Our target was a histidine kinase from an unclassified member of Candidatus Margulisiibacteriota, and the chain we worked with may be only one domain of it. Histidine kinases are signalling enzymes that use ATP to phosphorylate one of their own histidines.

Here is the target chain: MDNSNSQIALHMPKGEKFLTVARLAASGIASKMNFPQDEIEDIKMALTEACNNTLPSFNECKNNICINFLMQSDKLEITIEDKSQILEKEDYEKKNALGISFIKSLMDEMEYITDKKLGTTIKMSKYKDG

The site lay on helical surface. One stretch carried Asp38, Glu41, Asp42, Lys44, Met45, Thr48 and Glu49, so it was largely acidic with a greasy spot at Met45. A second stretch ran from Ala97 to Leu106, with Leu98, Phe102 and Leu106 offering hydrophobic surface and Ser101 and Ser105 offering small polar groups. Arg23 sat at the edge.

The binder was a 69-residue minibinder, and this was the starting design: SLEKEIKKTTKKFRRTLKKNVKAGMVKNKELVKELAVRTFSPPLGDIGKEYVEENLDELYKMFLEIKAQ

Predicted starting complex, target first:
Amino acid sequence: MDNSNSQIALHMPKGEKFLTVARLAASGIASKMNFPQDEIEDIKMALTEACNNTLPSFNECKNNICINFLMQSDKLEITIEDKSQILEKEDYEKKNALGISFIKSLMDEMEYITDKKLGTTIKMSKYKDG
Amino acid sequence: SLEKEIKKTTKKFRRTLKKNVKAGMVKNKELVKELAVRTFSPPLGDIGKEYVEENLDELYKMFLEIKAQ
């Protein structure tokens, strides 16, 4: 009986009220996976940081983002995709260095991938049992 | 309660501050303030921002203690 990884995807506009929906989803998923409450708060805080301060132009309502929750047996993996075109990578890294470091202090793994044409992908993971 | 939430968030701030100091990402009072706002604002909103403004010296003292270790 091996139903491998379960996946929930949110396709939503940018904006603070929709981020509230994403945080509720993260909380429910992490709770279902039996993460301790302190770790659930870490996951929610990292998601907030990724959306508000790490994605370019999160508060512009022109493009949707996709937030994918991949529930694996040993970890929760969250992928945020924003297809908005970004400025020079070097400039972006300087502006967001603290935000990226903040996410890394909350999550066990974090990857940040930018492409001028394809946009930004943030992948972050929290392992169960810590 | 507000007091309980502030206490919990302060513990989280201390942990994240230590990691970010060790990573070389928080080096001065202005960066301590920036990290604090990012930590206190999501759970507390404007109250969190006010707390950081009013208590920055205490939060910075945590940074100095971490640097001294």

Its first two helices and the loop between them made the contacts. On helix 1, the binder's Lys12 paired with the target's Asp38 and Asp42 and packed against Met45, while Thr16, Lys19 and Asn20 faced Phe102, Ser101 and Ser105. Met25, in the loop, rested on Ala97, Leu98 and Ser101. On helix 2, Leu35 covered Phe102, Arg38 formed a salt bridge with Glu49, and Pro42 touched Thr48. The structures were computed, and every effect on binding I describe was read from a structure prediction model's own assessment of the interface, not measured at the bench.

The first mutant carried Lys19Met, on helix 1. In the parent, the Lys19 side chain hydrogen-bonded to the backbone of the target's Ser105 and packed against that same residue. The edit was predicted to be harmless, with the mutant ranking about level, and the parent stayed as it was. Met19 gave up the hydrogen bond but still packed on Ser105. Probably its long, flexible side chain kept enough contact to make up for the lost polar one.

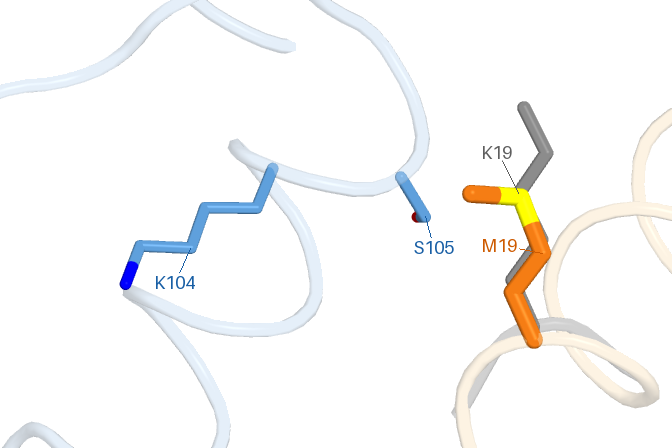
Lys19Met in close-up, with the old side chain in gray, the new one in orange, and the target's Lys104 and Ser105 in blue. These views use one predicted model apiece and draw its polar contacts as dashes; the text goes by what most predictions agree on, which may be fewer bonds.

Next came Ala23His, near the end of helix 1. Ala23 had only grazed the target's Ser101. This mutant was predicted to bind worse, so the parent was kept. His23 found no lasting contact of its own, and the neighbouring Asn20 no longer packed on Ser101. A likely reading is that the larger side chain disturbed a place where a small one had sat quietly.

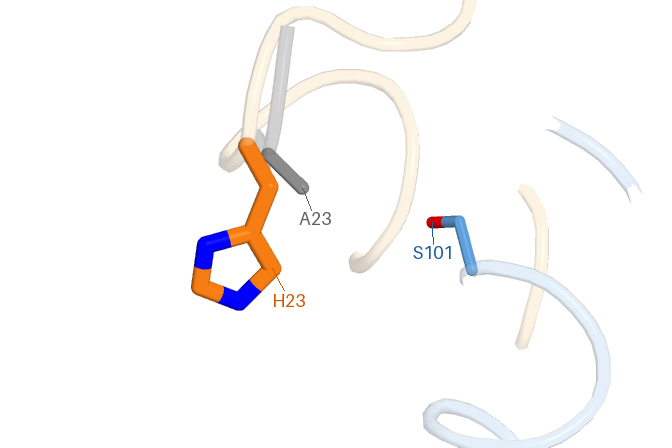
Ala23His in close-up, beside the target's Ser101.

We then returned to position 19 with Lys19His, replacing the same hydrogen bond to the Ser105 backbone and the same packing on Ser105. The mutant ranked about equal to the parent in the predictions, and again nothing was carried forward. His19 kept the packing and lost the hydrogen bond, just as Met19 had. That suggests the hydrogen bond was not essential so long as a sizeable side chain still covered Ser105.

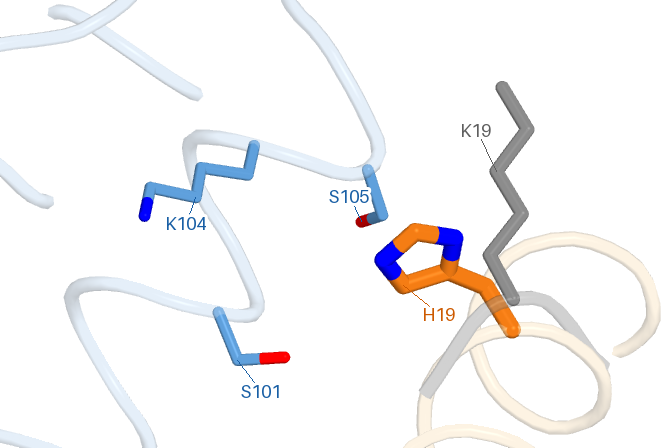
Lys19His in close-up, with the target's Ser101, Lys104 and Ser105.

The following edit was Thr16Phe, in the middle of helix 1. Thr16 packed on the target's Phe102 and Ser105. The edit was predicted to be severely harmful, and the parent remained. The model could no longer place the binder with any confidence, so there were no new contacts to interpret. Phe is far bulkier than Thr, and my inference is that this part of the interface had no room for it.

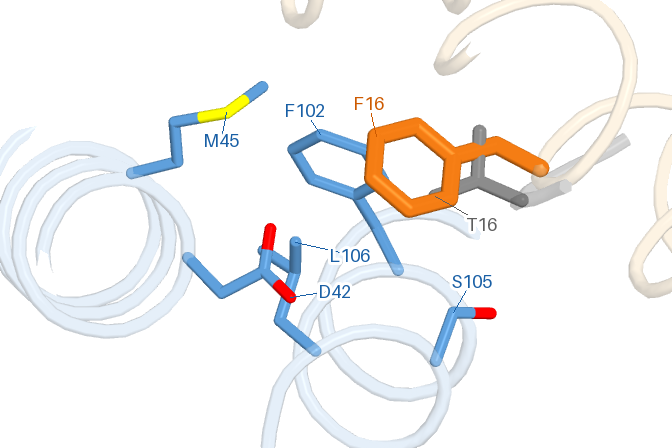
Thr16Phe in close-up, with the target's Asp42, Met45, Phe102, Ser105 and Leu106.

On helix 2, we tried Glu34Trp. Glu34 had made only a glancing contact with the target's Leu98. The mutant was predicted to bind worse, and the parent was retained. Yet Trp34 itself packed on Leu98, Gly99 and Phe102, and the binder's Leu31 gained contact with Leu98. Against that, Asn20 stopped packing on Ser101 and Arg38 stopped packing on Leu98. The large ring may have bought its own contacts at its neighbours' expense.

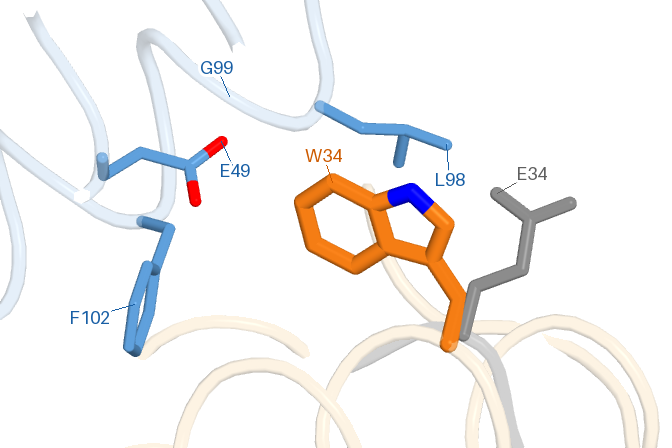
Glu34Trp in close-up, with the target's Glu49, Leu98, Gly99 and Phe102.

Position 19 came up again with Lys19Arg, a swap of one positive side chain for another, where Lys19 both hydrogen-bonded to the Ser105 backbone and packed on Ser105. This edit was predicted to diminish binding, and the parent did not change. Arg19 reproduced both contacts, so the contacts do not explain the drop. All we can say is that matching the charge and the hydrogen bond was not enough.

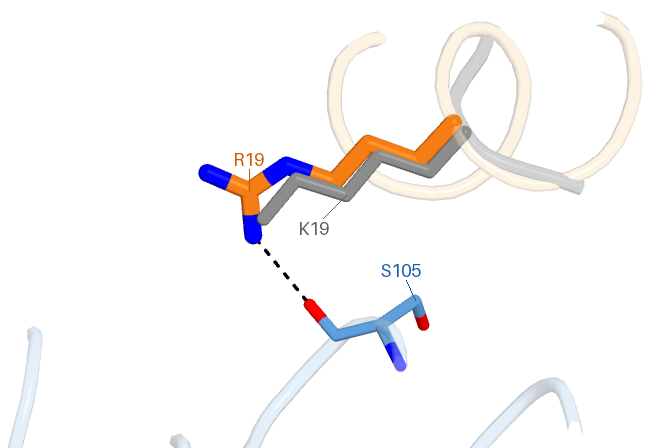
Lys19Arg in close-up, beside the target's Ser105.

Then we moved to the far end of helix 2 with Pro42Phe. Pro42 had packed on the target's Thr48 and nothing else. The edit was predicted to be helpful, and the mutant became the new parent. Phe42 packed on Arg23, Lys44, Met45 and Thr48, and Glu34 now packed on Leu98 as well. The likely reason is that a broad aromatic side chain covered surface that the smaller proline had left bare.

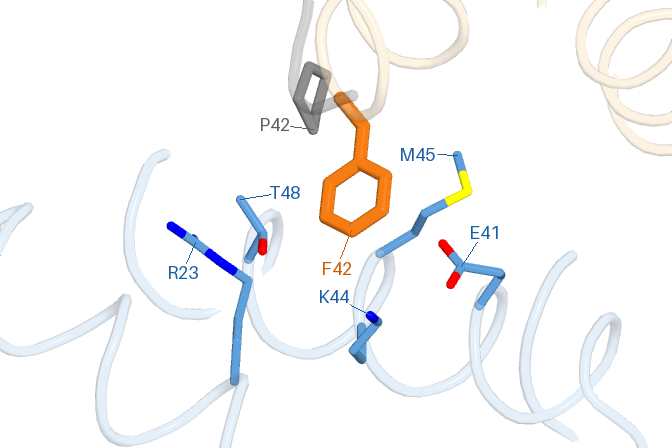
Pro42Phe in close-up, with the target's Arg23, Glu41, Lys44, Met45 and Thr48.

With Phe42 in place, we tried Thr16Met. Thr16 still packed on Phe102 and Ser105. The mutant ranked lower than the new parent, so it was set aside. Met16 packed on Phe102 and reached Leu106, but several contacts elsewhere disappeared: Lys12's hydrogen bond to the Asp38 backbone, Asn20's to Ser105, and Thr39's packing on Met45. A long side chain here probably gained hydrophobic contact while upsetting the fit around it.

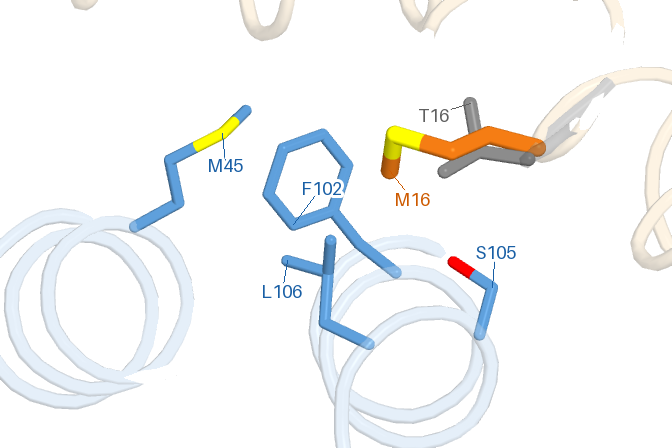
Thr16Met in close-up, with the target's Met45, Phe102, Ser105 and Leu106.

Lys19Asn put a short polar side chain where Lys19 had hydrogen-bonded to the Ser105 backbone and packed on Ser105. It was predicted to bind far worse, and the parent stood. Asn19 did little more than brush Ser105. Its side chain is much shorter than that of lysine, methionine or histidine, and lost reach is the plausible cause.

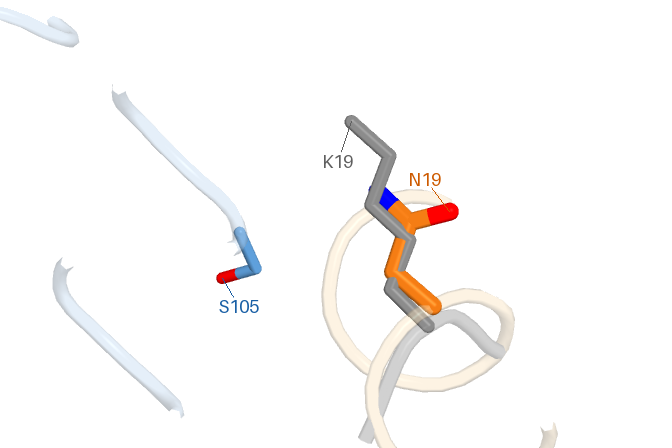
Lys19Asn in close-up, beside the target's Ser105.

The next mutant was Thr16Val, a change that kept the size of the side chain nearly constant but removed its hydroxyl. Thr16 was packing on Phe102 and Ser105. The edit was predicted to boost binding, and Val16 joined Phe42 in the parent. Val16 packed on Phe102 and no longer on Ser105. A compact, fully nonpolar side chain probably suited the aromatic face of Phe102 better than threonine did, without the bulk of phenylalanine or methionine.

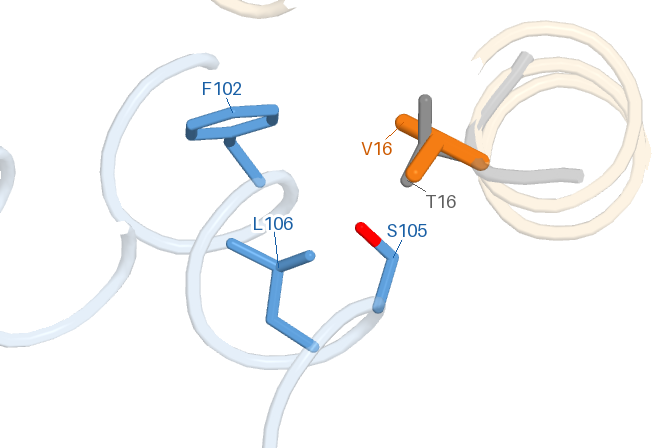
Thr16Val in close-up, with the target's Phe102, Ser105 and Leu106.

That invited the comparison Val16Ser, which replaced the new valine and its packing on Phe102 with a small polar residue. The mutant ranked far lower in the predictions, and Val16 stayed. Ser16 formed a hydrogen bond to the target's Ser105 but lost the packing on Phe102. It seems that the polar contact could not pay for the lost hydrophobic one.

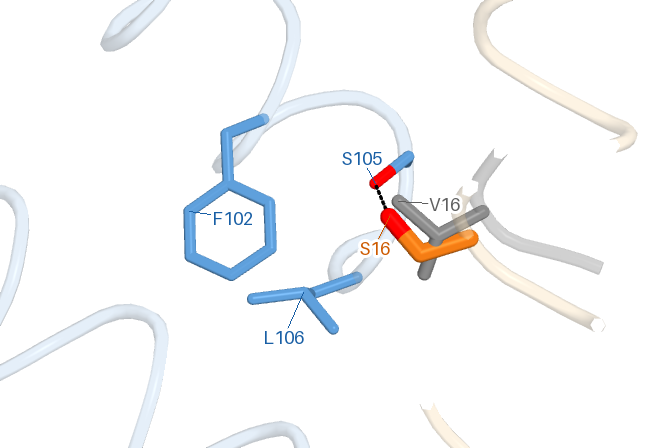
Val16Ser in close-up, with the target's Phe102, Ser105 and Leu106.

Back on helix 2, Glu34Gln removed a negative charge while keeping almost the same shape. In this parent, Glu34 packed on Leu98. The edit was predicted to be neutral, and the parent kept its glutamate. Gln34 packed on Leu98 in the same way, which suggests that the charge at this position mattered little.

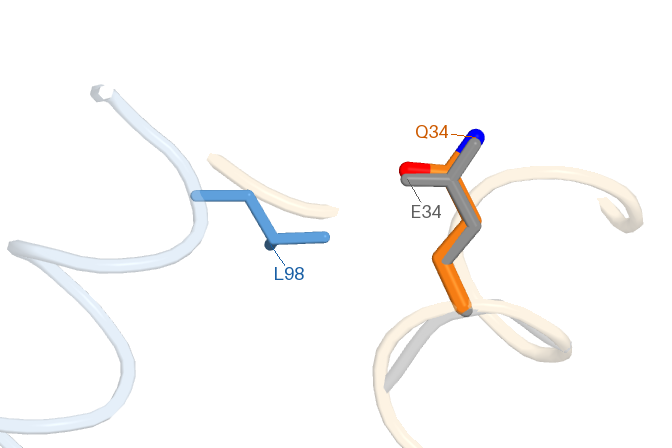
Glu34Gln in close-up, beside the target's Leu98.

In the loop, we tested Met25Leu. Met25 packed on the target's Ala97 and Ser101. The mutant was predicted to bind far worse, so methionine was retained. Leu25 kept Ser101 but lost Ala97, and Glu34 came away from Leu98, although Arg15 picked up a hydrogen bond to the Ser105 backbone. Leucine is nonpolar too, but shorter and branched, so the longer reach of methionine was probably what counted.

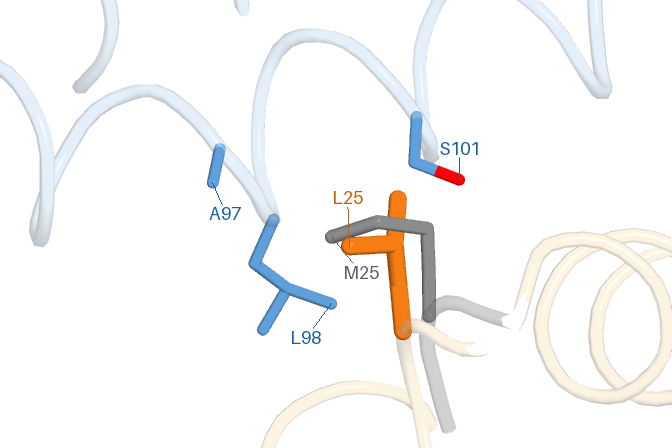
Met25Leu in close-up, with the target's Ala97, Leu98 and Ser101.

Pro43Ala concerned the loop just after Phe42. Pro43 had no steady contact with the target. The edit was predicted to make no real difference, and the parent was unchanged. Ala43 made no steady contact either, which fits a position that stood outside the working interface.

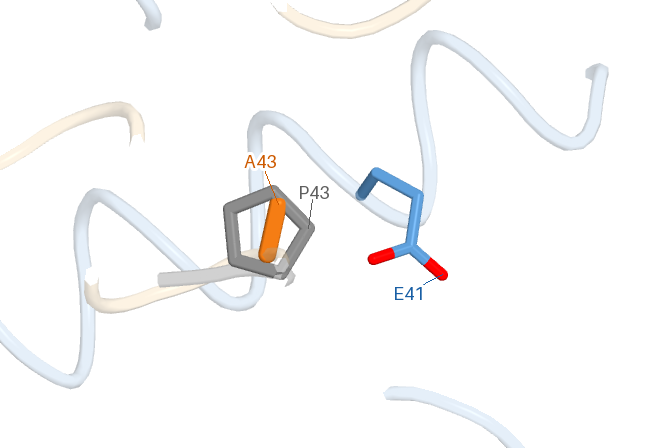
Pro43Ala in close-up, with the target's Glu41 nearby.

Glu5Pro was made near the start of helix 1, where the binder's Glu5 sat close to the target's Glu41, negative beside negative. The mutant ranked on a par with the parent, which was kept. Pro5 touched nothing steadily. Removing the like charge might have been expected to help, but no gain appeared, so that repulsion was probably weak.

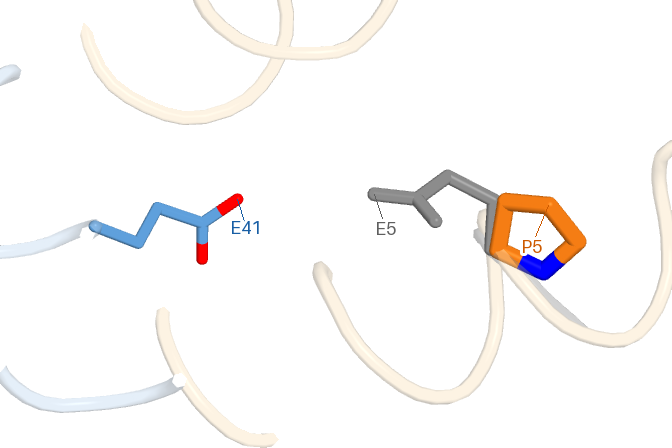
Glu5Pro in close-up, beside the target's Glu41.

Asn20Asp changed one side chain into another of nearly the same size, but with a negative charge. Asn20 hydrogen-bonded to the target's Ser101 and packed on it. The edit was predicted to be strongly harmful, and the asparagine stayed. Asp20 showed the same hydrogen bond and the same packing, so the contact pattern does not account for the loss. The added charge is the obvious suspect, though nothing here proves it.

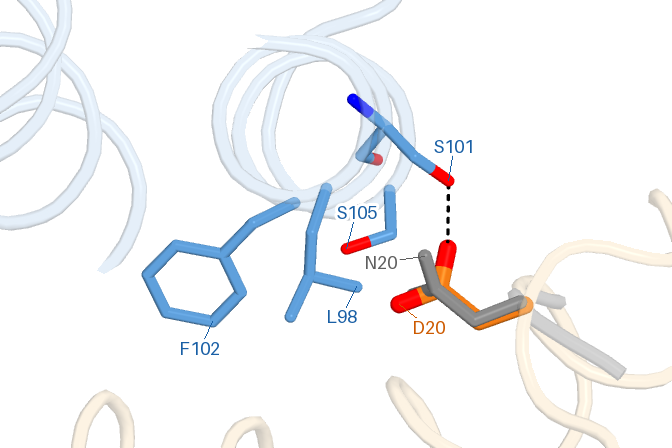
Asn20Asp in close-up, with the target's Leu98, Ser101, Phe102 and Ser105.

Lys8Ile, on helix 1, replaced a lysine that had only skimmed the target's Glu41. It was predicted to be harmless, and the parent stayed as it was. Ile8 had no steady contact. Evidently so slight a brush with Glu41 contributed little, even between opposite charges.

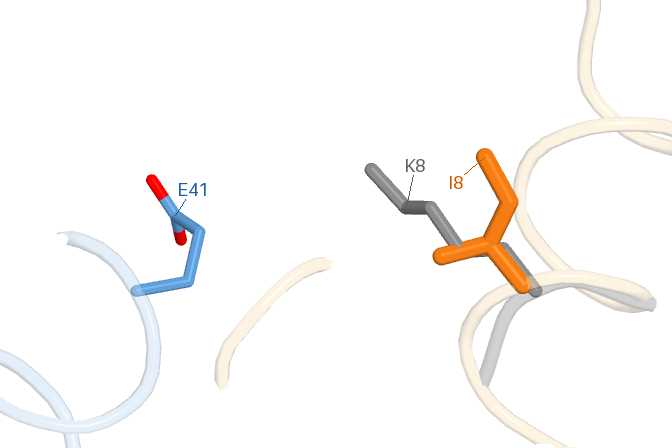
Lys8Ile in close-up, beside the target's Glu41.

Asn20Leu then tried a nonpolar side chain where Asn20 hydrogen-bonded to Ser101 and packed on it. This mutant was predicted to bind worse, and Asn20 was kept. Leu20 still packed on Ser101 but made no hydrogen bond. Losing that polar partner is the likely reason.

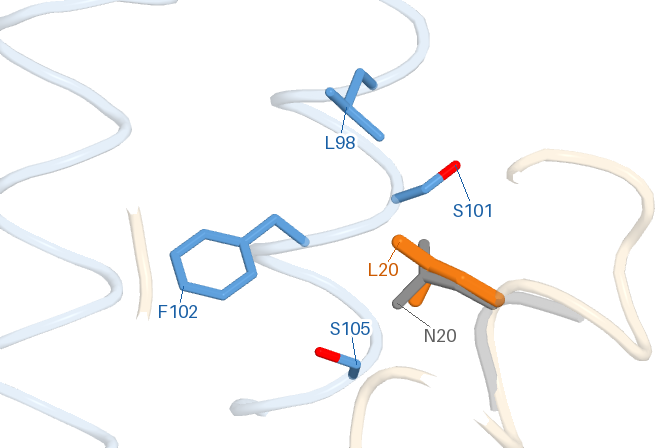
Asn20Leu in close-up, with the target's Leu98, Ser101, Phe102 and Ser105.

That left the parent with Pro42Phe and Thr16Val as the best design overall, predicted to bind far better than the starting one.

Its sequence was: SLEKEIKKTTKKFRRVLKKNVKAGMVKNKELVKELAVRTFSFPLGDIGKEYVEENLDELYKMFLEIKAQ

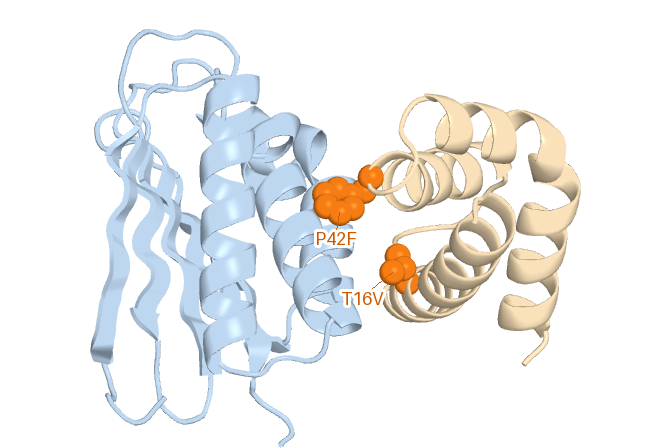
The whole complex, with the target in pale blue, the binder in pale orange, and the side chains at positions 16 and 42, which differ from the start, as orange spheres.

So what did this target want from a binder? The predictions favored a compact, nonpolar side chain at position 16, set against the target's Phe102. Valine did best there; serine was too polar and small, while methionine and phenylalanine were probably too large. At position 42 they favored a broad aromatic that could spread over Arg23, Lys44, Met45 and Thr48, though phenylalanine was the only replacement tried.

Asn20 was best left alone beside Ser101: leucine lost the hydrogen bond, and aspartate failed despite keeping it. Met25 was also worth keeping, since even leucine cost a great deal. Position 19 needed enough length to cover Ser105. Lysine, methionine and histidine served about equally, asparagine fell short, and arginine ranked lower for reasons the contacts did not show.

Bulk was risky at positions 23 and 34, where histidine and tryptophan went along with lost contacts nearby. Glutamine was tolerated at 34, and the single edits at 5, 8 and 43 changed little, so those places look freer. Lys12, Arg15 and Arg38 were never varied, but in the final model they formed salt bridges with Asp38, Asp42 and Glu49, and positive side chains are a sensible match for that acidic surface. All of this is what the predictions favor; whether any of these designs truly binds is still unknown.